Q: The target is a bacterial DUF2249 domain-containing protein: MSVPEQGPAARERLLDVNDLEPPEPMERALDALEQLPPGHYLRMLLHREPYLLYPLLDEDGFRFETRPGRRALFEILIWRVGDEDAERAVLASP
The starting antibody Fv is: VH: QVQLQQWGAGLLKPSETLSLTCAVYGGSIERVLWSWIRQPPGKGLEWIGEISQDEYTFYNPSLKSRVTMSVDTSKNQFSLKVSSVTAADTAVYFCARLGGLIVNSHVWGKGTTVTVSS VL: QSVLTQPPSASGTPGQRVSISCSGSSSNTRGLPVWWYQQLPGTAPKLLIFLNNKRPSGVPDRFSGSKSGTSASLAISGLRSEDEADYYCAAVDASTFIFVFGTGTKVTVL

Backbone model:
């Protein structure tokens, strides 16, 4: 049986921190990334671009893509460097 | 291409409320964080806060108790109020778009001089 | 108070290179992304560099930014008389999450 091609939502972990104030969005993001399963990506929803998170992601071996969002001003998709299943899912997601 | 035009009363007495408005031309106010920054005479820049079109705000803690920002999307404008002003609030006030990875163009208003009399 | 320290002044002759440092407190151990602004007398600040080393469209490549640890630097190569201005770094403060401007550096062209 072949592994089904799954849509982005099947490999997405959603972190909605849109209504939280600093420092809680960053704390929740770091916790979620520690628990991020192989082949999955995190989608963060927030009103404010997470400038302090960006260098941490680079240093800790994550890639990310920041997009204008539908549900928040910003949506940040985050996945581990070298995770091709996660990266493919990110590229296919809206 | 985006331009900011700002206005408001420039001379205030102590205890009055400062009220400034910034209009956005050549672009939409939506899906962008807008900021206010001030500069006392001969001194550096102080960030006051930011707002989005759904009025999600974040203020400098040193000013938070006296500051209110608002957005009027129908007029493509955003505004700043600072209550209970003193001489320490005398400054040039700027509205601005402070960009990041998504918004790589940055724009500032020309400034409004606000003087609080003694 | 600002937590971003800059030298109060810097100078050079036309054609020279001038560098301006911007130092954060030790609480910024992971390195903060830094912006740089130019403010000509009587005008609003103009963005020169964002996110450490990125240049907005229209900013000449003789302006460059770099970052090492908790310290950032703006370099102006090929110094011109019109570069005489005040220069500010800025960053998001790691403890308050507000946007903070540095103490400012006056650049004089001799």
């Amino acid at each position: 049986m072949s592994v089904p091609e799954q849509g982005p939502a099947a490999r997405e972990r959603l972190l909605d921190v849109n209504d939280l104030e600093p420092p809680e969005p960053m704390e929740r993001a770091l916790d979620a990334l520690e628990q991020l399963p192989p082949g999955h990506y995190l989608r963060m929803l927030l009103h404010r671009e997470p400038y302090l998170l960006y260098p941490l992601l680079d240093e800790d071996g994550f890639r990310f893509e920041t997009r204008p969002g539908r549900r928040a001003l910003f949506e940040i998709l985050i996945w581990r460097v070298g995770d091709e299943d996660a990266e493919r899912a990110v590229l296919a997601s809206p | 291409q985006v331009q900011l035009q700002q206005w408001g009363a420039g001379l205030l007495k102590p205890s009055e409320t400062l009220s400034l408005t910034c209009a956005v031309y050549g672009g939409s106010i939506e899906r962008v964080l807008w900021s206010w920054i001030r500069q006392p005479p001969g001194k550096g820049l102080e960030w006051i806060g930011e707002i989005s079109q759904d009025e999600y705000t974040f203020y400098n803690p040193s000013l938070k108790s006296r500051v209110t920002m608002s957005v009027d999307t129908s007029k493509n404008q955003f505004s700043l109020k600072v209550s209970s002003v003193t001489a320490a609030d005398t400054a040039v006030y700027f509205c601005a778009r402070l960009g990041g990875l998504i918004v790589n163009s940055h724009v500032w208003g020309k400034g409004t001089t606000v003087t609080v009399s003694s | 108070q600002s937590v971003l320290t800059q030298p109060p002044s810097a100078s050079g002759t036309p054609g020279q290179r001038v560098s301006i440092s911007c130092s954060g407190s030790s609480s910024n151990t992971r390195g903060l992304p830094v912006w740089w602004y130019q403010q000509l007398p009587g005008t609003a600040p103009k963005l020169l560099i964002f996110l450490n080393n990125k240049r907005p469209s229209g900013v000449p490549d003789r302006f460059s930014g770099s970052k090492s640890g908790t310290s950032a630097s703006l370099a102006i190569s090929g110094l011109r008389s019109e570069d005489e201005a005040d220069y500010y770094c800025a960053a998001v403060d790691a403890s308050t999450f507000i946007f903070v401007f540095g103490t400012g550096t006056k650049v004089t062209v001799l």

A: All structures and binding outcomes discussed here are computed predictions, not measurements.

Q: Numbering each chain sequentially and leaving target residues unprefixed, what does H:Gly100Ser/L:Ala94Ser do?

A: Predicted binding is stronger, and this becomes the reference, the design that further replacements build on and are compared with. H:Gly100 only grazes Glu49 and Tyr51, whereas serine hydrogen-bonds to Glu49. That bond may explain the gain, since L:94 just brushes Leu52 either way, but neither replacement is tested alone.

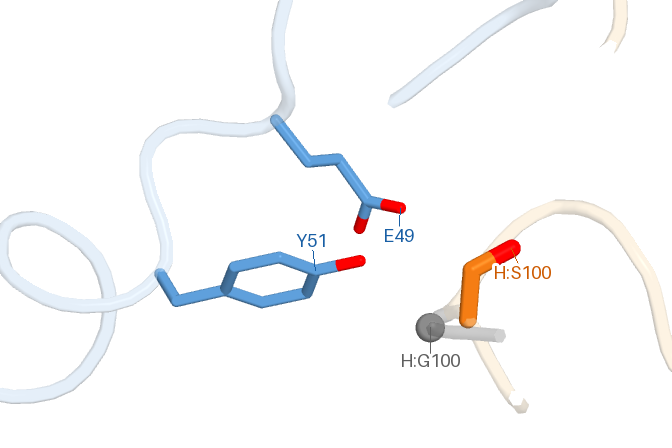
H:Gly100Ser beside Glu49 and Tyr51, with the old residue gray, the new orange and the target blue. Only one of the repeated predictions is pictured each time, with dashes for its possible hydrogen bonds; the text follows the consensus of the predictions, so the two can differ.

Q: What about H:Val32His/H:Leu101Arg/L:Pro33Trp?

A: It ranks higher and becomes the reference. H:Arg101 keeps leucine's backbone hydrogen bond to Glu49 and its contacts with Tyr54 and Phe64, adding packing against Glu49 and Thr66 and a hydrogen bond to Thr66. L:Trp33 covers Tyr51 and Pro55 as proline does, but its broad ring also reaches Tyr54 and Phe64. H:32 still skims Leu73, while H:Tyr56 gains hydrogen bonds to Asn18 and Asp19. Wider coverage plausibly helps.

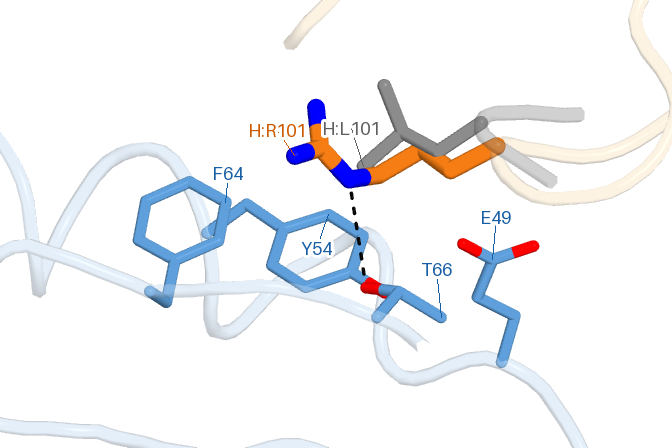
H:Leu101Arg with Glu49, Tyr54, Phe64 and Thr66.

Q: How does H:Gly99Arg/L:Leu32Ala/L:Leu51Asp fare?

A: Predicted affinity is higher, so all three carry forward. H:Arg99 turns a faint touch on Tyr51 into a backbone hydrogen bond. Both leucines are marginal contacts in the reference; L:Ala32 still brushes Leu52, and L:Asp51 has no steady partner. Shedding underused hydrophobic side chains may cost little. Elsewhere, H:Ile102 trades Thr66 for Leu73, and H:Arg101 loses its Thr66 hydrogen bond.

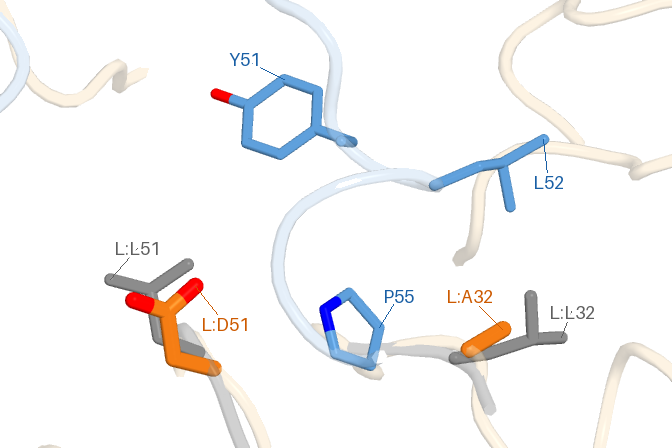
L:Leu32Ala/L:Leu51Asp with Tyr51, Leu52 and Pro55.

Q: And H:Arg31Leu/H:Tyr56Leu/H:Arg101His?

A: It ranks far lower, and the reference stays. No reliable pose emerges, so any explanation is inference. Leucine side chains cannot reproduce the hydrogen bonds from H:Arg31 to the Gly69 backbone or from H:Tyr56 to Asn18 and Asp19, and histidine lacks arginine's reach.

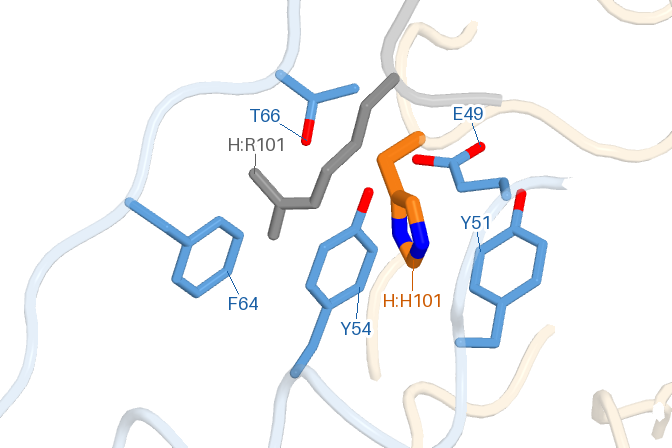
H:Arg101His overlaid on the earlier pose, near Glu49, Tyr54, Phe64 and Thr66.

Q: What happens with H:Ser52Glu/H:Tyr56His?

A: Predicted binding is much weaker, and the binder's placement is uncertain. Glutamate may put a charge beside hydrophobic Leu73, which the small serine hardly touches. Histidine may be too short for tyrosine's bonds to Asn18 and Asp19.

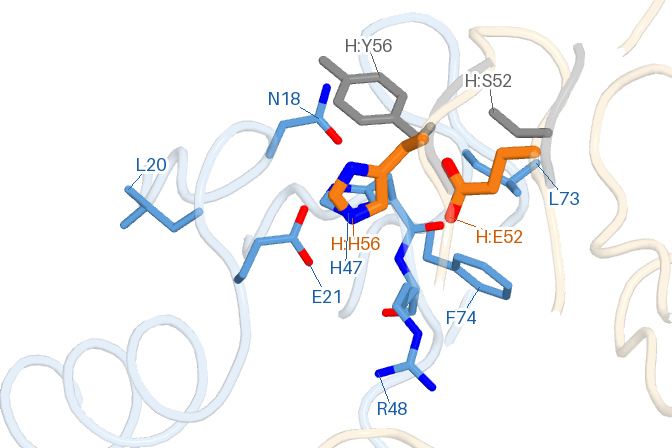
H:Ser52Glu/H:Tyr56His overlaid on the earlier pose, near Asn18, His47 and Leu73.

Q: The next step is H:Phe58Tyr/H:Arg101Leu/L:Trp33Pro. Where does it rank?

A: Far lower, without a dependable pose. Two replacements restore starting residues, presumably giving up the broader packing around Tyr54. The other adds a hydroxyl to the ring lying against Pro22 and Arg48. Their effects cannot be separated.

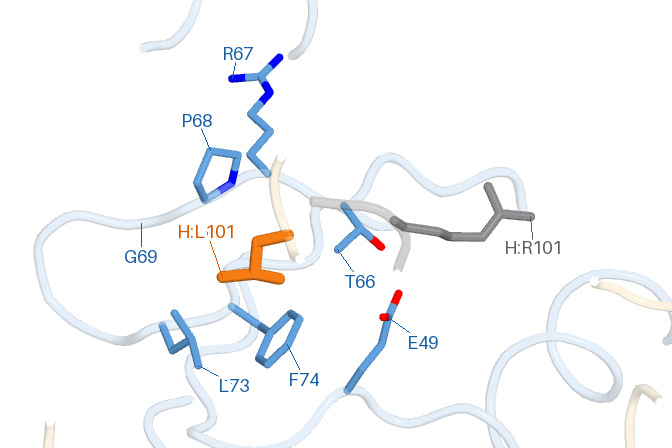
H:Arg101Leu overlaid on the earlier pose, with Glu49, Thr66, Pro68 and Phe74.

Q: What comes of H:His32Glu/H:Leu33Phe/L:Trp33Tyr?

A: Predicted affinity is far lower, and the new contacts are unresolved. Phenylalanine might crowd Leu73 and Phe74 where H:Leu33 fits, while tyrosine offers Tyr54 and Pro55 less surface than tryptophan. H:Glu32 could also bring charge near Leu73.

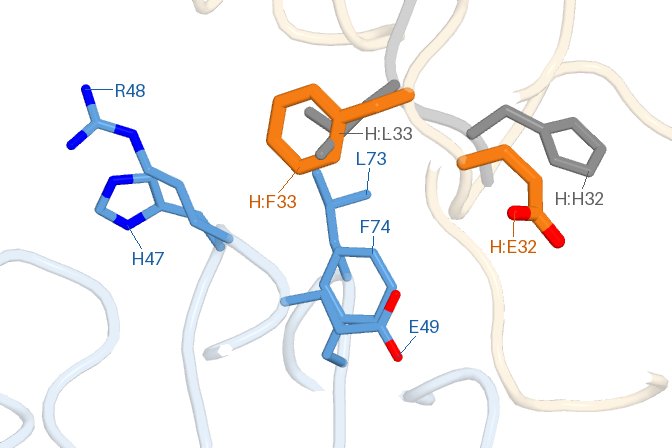
H:His32Glu/H:Leu33Phe with Arg48, Glu49, Leu73 and Phe74.

Q: How about H:Arg31Ile/H:His32Met/H:Arg101Tyr?

A: This ranks far lower. H:Ile31 loses the Gly69 hydrogen bond and only grazes Pro68 and Leu73, and H:Tyr56 loses its bonds to Asn18 and Asp19. H:Tyr101 retains most of arginine's contacts and H:Met32 stays peripheral, so the missing hydrogen bonds are a plausible cause.

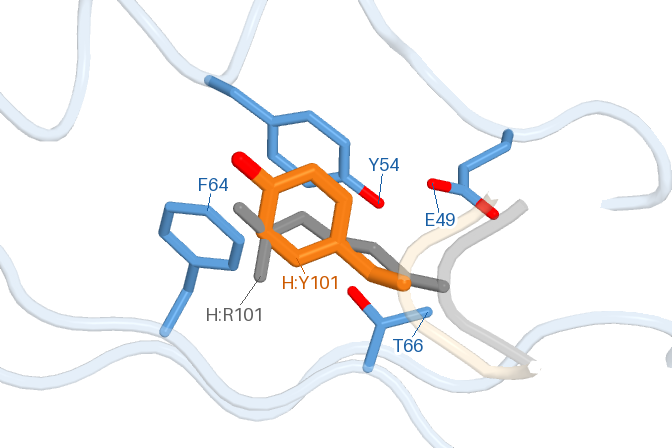
H:Arg101Tyr among Glu49, Tyr54, Phe64 and Thr66.

Q: What does H:Arg31Trp/H:Ser52Leu give?

A: Much weaker predicted binding, with no trustworthy pose. Rigid tryptophan probably cannot reach the Gly69 backbone as flexible arginine does, and leucine may need more room than serine has beside Leu73.

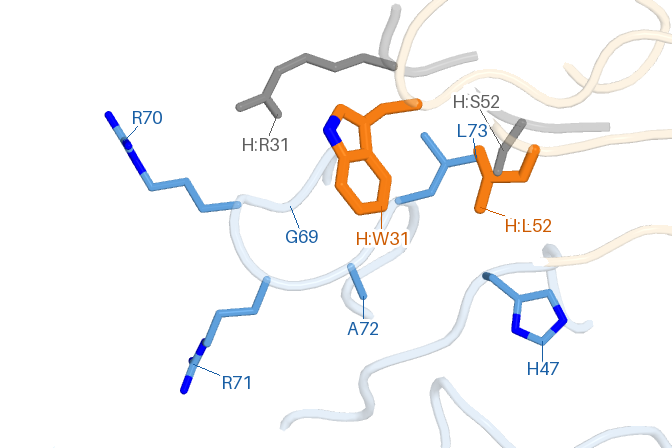
H:Arg31Trp/H:Ser52Leu overlaid on the earlier pose, near His47, Gly69 and Leu73.

Q: And H:Leu33Lys/H:Phe58Trp/H:Arg101Lys?

A: Predicted affinity is much lower, and the binder shifts. H:33 leaves Leu73 and Phe74, H:58 leaves Pro22 and Arg48, and H:Lys101 merely brushes Asp60, away from the Glu49 patch. Charge at a hydrophobic contact, or the larger ring, could drive the move; keeping H:101 positive does not prevent it.

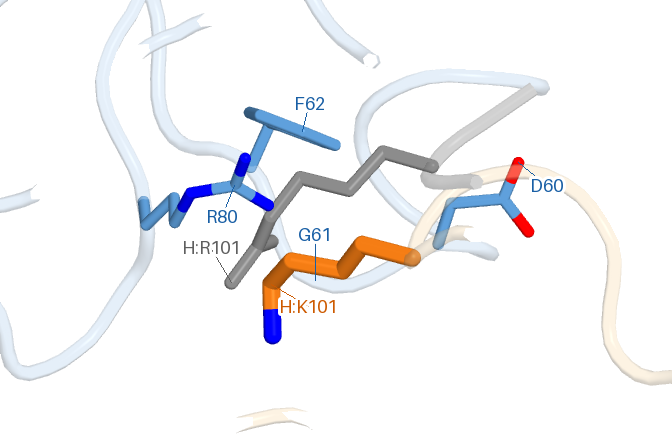
H:Arg101Lys near Asp60, Gly61, Phe62 and Arg80, with the old binder overlaid on the new pose.

Q: How does H:Arg31Val/H:Arg101Leu/H:Ile102Trp compare?

A: It ranks far lower and cannot be placed reliably. Valine has no side-chain donor for Gly69, leucine removes the positive charge near Glu49, and tryptophan may overfill isoleucine's place among Arg67, Pro68, Leu73 and Phe74.

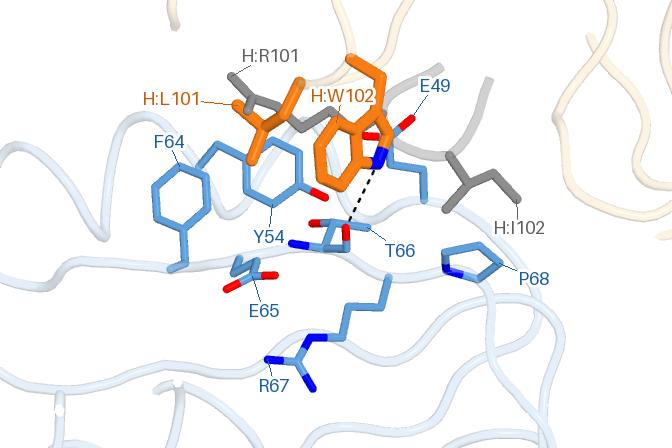
H:Arg101Leu/H:Ile102Trp with Glu49, Tyr54, Thr66 and Pro68.

Q: What about H:His32Phe/H:Leu33Val/L:Phe97Leu?

A: Predicted binding is weaker. L:Leu97 keeps Pro22, Leu52 and the backbone bond to Arg48, but misses the ring's contacts with Pro23 and Met26. H:Val33 holds Phe74 but not Leu73, which H:32 still only skims. Thinner packing may be responsible, along with hydrogen bonds lost elsewhere to Asn18 and Tyr51.

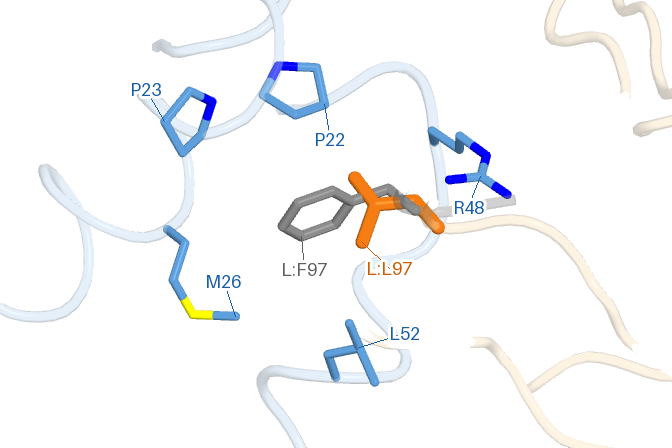
L:Phe97Leu with Pro22, Pro23, Met26, Arg48 and Leu52.

Q: What follows from H:Leu33Ile/H:Ser100Thr/L:Trp33Leu?

A: Far lower predicted affinity, with the pose in doubt. Both heavy-chain replacements branch close to the backbone, which might fit poorly near Phe74. Leucine at L:33 also offers Tyr54 and Pro55 no broad ring.

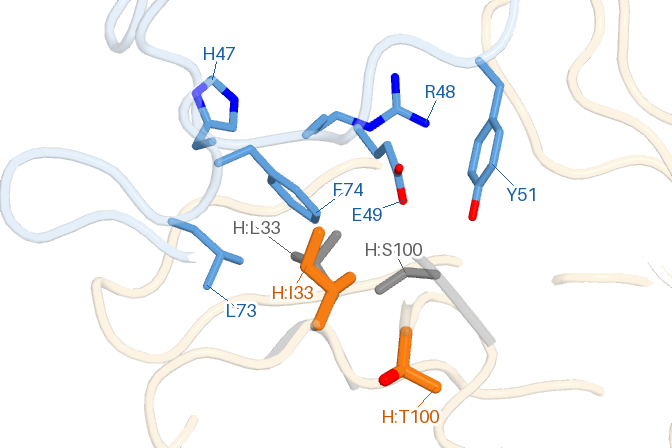
H:Leu33Ile/H:Ser100Thr overlaid on the earlier pose, near Glu49, Tyr51, Leu73 and Phe74.

Q: Where does H:Phe58Asn/H:Ser100Asn/L:Gly31Tyr land?

A: It ranks lower. H:Asn58 hydrogen-bonds to Arg48 but gives up Pro22, H:Asn100 sits more closely against Phe74, and L:Tyr31 only grazes Pro55 and Leu56. The salt bridge from H:Glu50 to Arg48 and the bond from H:Arg99 to Tyr51 disappear, perhaps outweighing the new contacts.

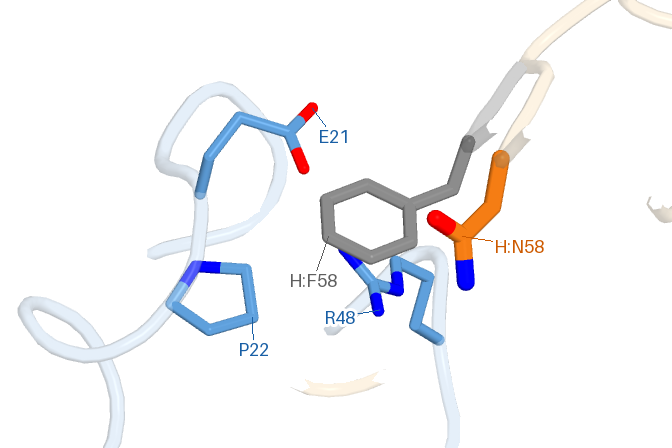
H:Phe58Asn beside Glu21, Pro22 and Arg48.

Q: And the step H:Glu50Leu/H:Tyr56Met?

A: Predicted binding is far weaker, with no convincing pose. Leucine cannot form the salt bridge to Arg48, and methionine lacks tyrosine's hydroxyl for Asn18 and Asp19 and its ring for His47. This polar patch seems to need polar partners.

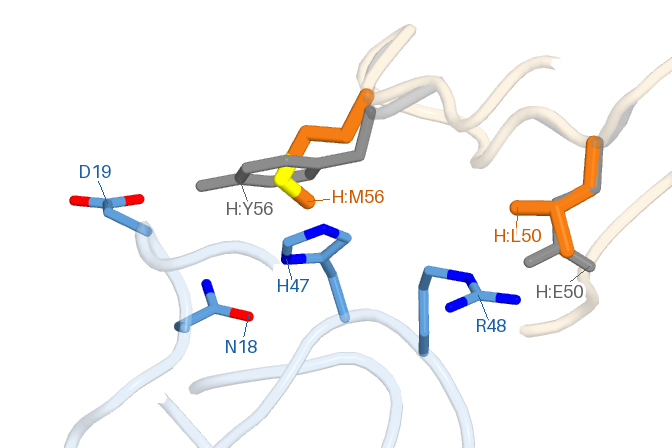
H:Glu50Leu/H:Tyr56Met overlaid on the earlier pose, near Asn18, Asp19, His47 and Arg48.

Q: What does H:Tyr56Ser/H:Arg101Glu/L:Val92Met do?

A: It ranks far lower. H:Glu101 keeps the backbone bond but puts a negative charge beside Glu49, probably repelling it. H:Ser56 loses tyrosine's hydrogen bonds and scarcely reaches His47, while L:Met92 preserves packing on Tyr51 and Leu52. A salt bridge gained between L:Arg30 and Glu59 does not compensate.

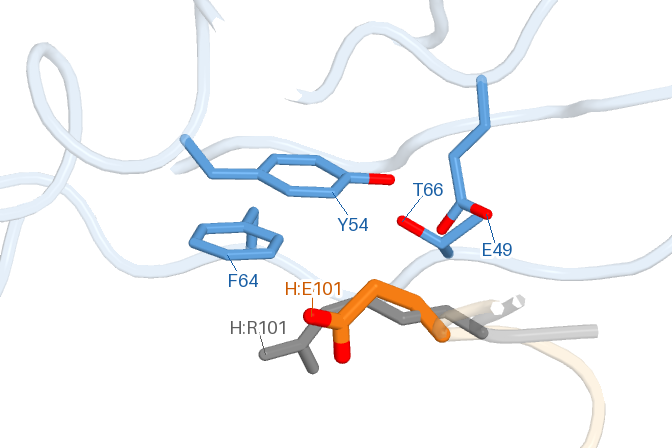
H:Arg101Glu with Glu49, Tyr54, Phe64 and Thr66.

Q: How does H:Leu33Val/H:Val103Asp/L:Gly31Val fare?

A: Predicted affinity is higher, making this the reference. H:Val33 keeps Phe74 and drops Leu73, and neither H:Asp103 nor L:Val31 steadily touches the target. Elsewhere, H:Glu50 gains packing on Arg48 and L:Trp33 on Asp58, while H:Arg99 loses its Tyr51 bond and H:Ile102 leaves Arg67. These contacts do not clearly explain the gain, and H:Val33 also appears in a lower-ranking step.

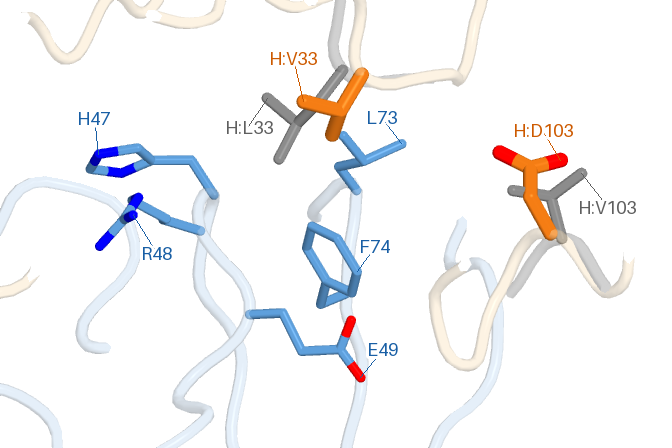
H:Leu33Val/H:Val103Asp with Arg48, Glu49, Leu73 and Phe74.

Q: What about H:Ser100Asn/H:Ile102Thr?

A: Predicted binding is weaker, so the reference stands. H:Asn100 meets Phe74, whereas serine brushes Glu49 and Tyr51. H:Thr102 keeps Pro68 and Phe74 but exchanges Leu73 for Thr66 and Arg67. Polar side chains may suit this hydrophobic patch less well, even when they touch it.

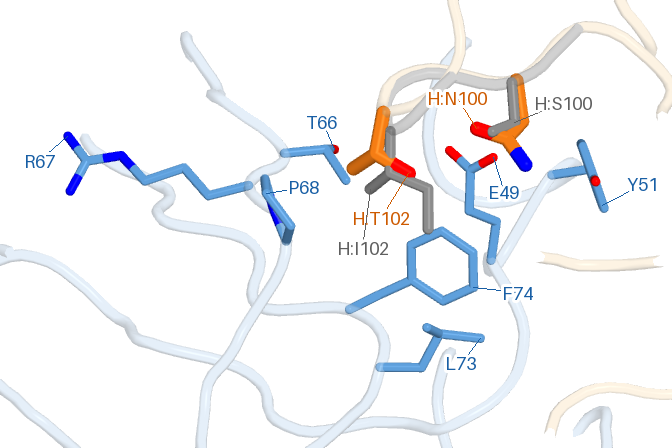
H:Ser100Asn/H:Ile102Thr with Glu49, Thr66, Pro68, Leu73 and Phe74.

Q: Which design is best overall?

A: The reference formed by adding H:Leu33Val/H:Val103Asp/L:Gly31Val to the first three steps. It ranks far higher than the start, and its interface is predicted with confidence: VH: QVQLQQWGAGLLKPSETLSLTCAVYGGSIERHVWSWIRQPPGKGLEWIGEISQDEYTFYNPSLKSRVTMSVDTSKNQFSLKVSSVTAADTAVYFCARLRSRIDNSHVWGKGTTVTVSS VL: QSVLTQPPSASGTPGQRVSISCSGSSSNTRVAWVWWYQQLPGTAPKLLIFDNNKRPSGVPDRFSGSKSGTSASLAISGLRSEDEADYYCAAVDSSTFIFVFGTGTKVTVL

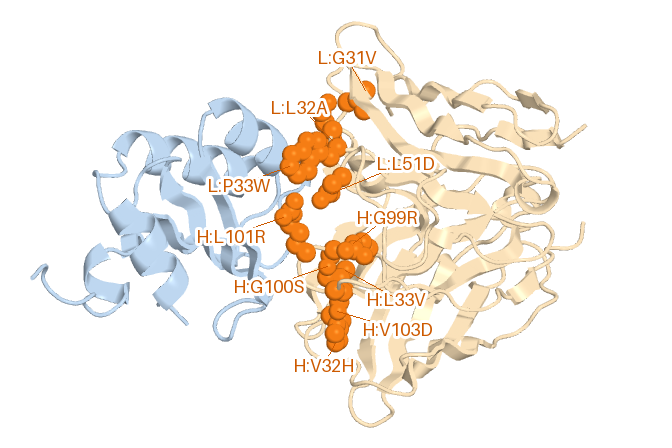
The final complex, with the target pale blue, the binder pale orange and side chains that differ from the start as orange spheres.

Q: What does this target want from a binder?

A: The predictions favor a few polar anchors: H:Arg31 bonding to the Gly69 backbone, acidic H:Glu50 paired with Arg48, and long H:Arg101 making a backbone bond to Glu49 while lying across Tyr54, Phe64 and Thr66. Around these they favor aromatic rings, with H:Tyr56 on His47, H:Phe58 on Pro22 and Arg48, L:Trp33 over Tyr54, Pro55 and Asp58, and L:Phe97 against Pro22, Pro23 and Leu52. Modest aliphatic side chains at H:33 and H:102 suit the Phe74 patch, small serine suits H:100, and L:Trp35 and L:Val92 cover Tyr51.

They disfavor an acid beside Glu49, hydrophobic replacements for the polar anchors, larger residues at H:52, shrinking the aromatic contacts, and charge or large rings against Leu73 and Phe74. Because the replacements come in groups, each of these preferences remains an inference.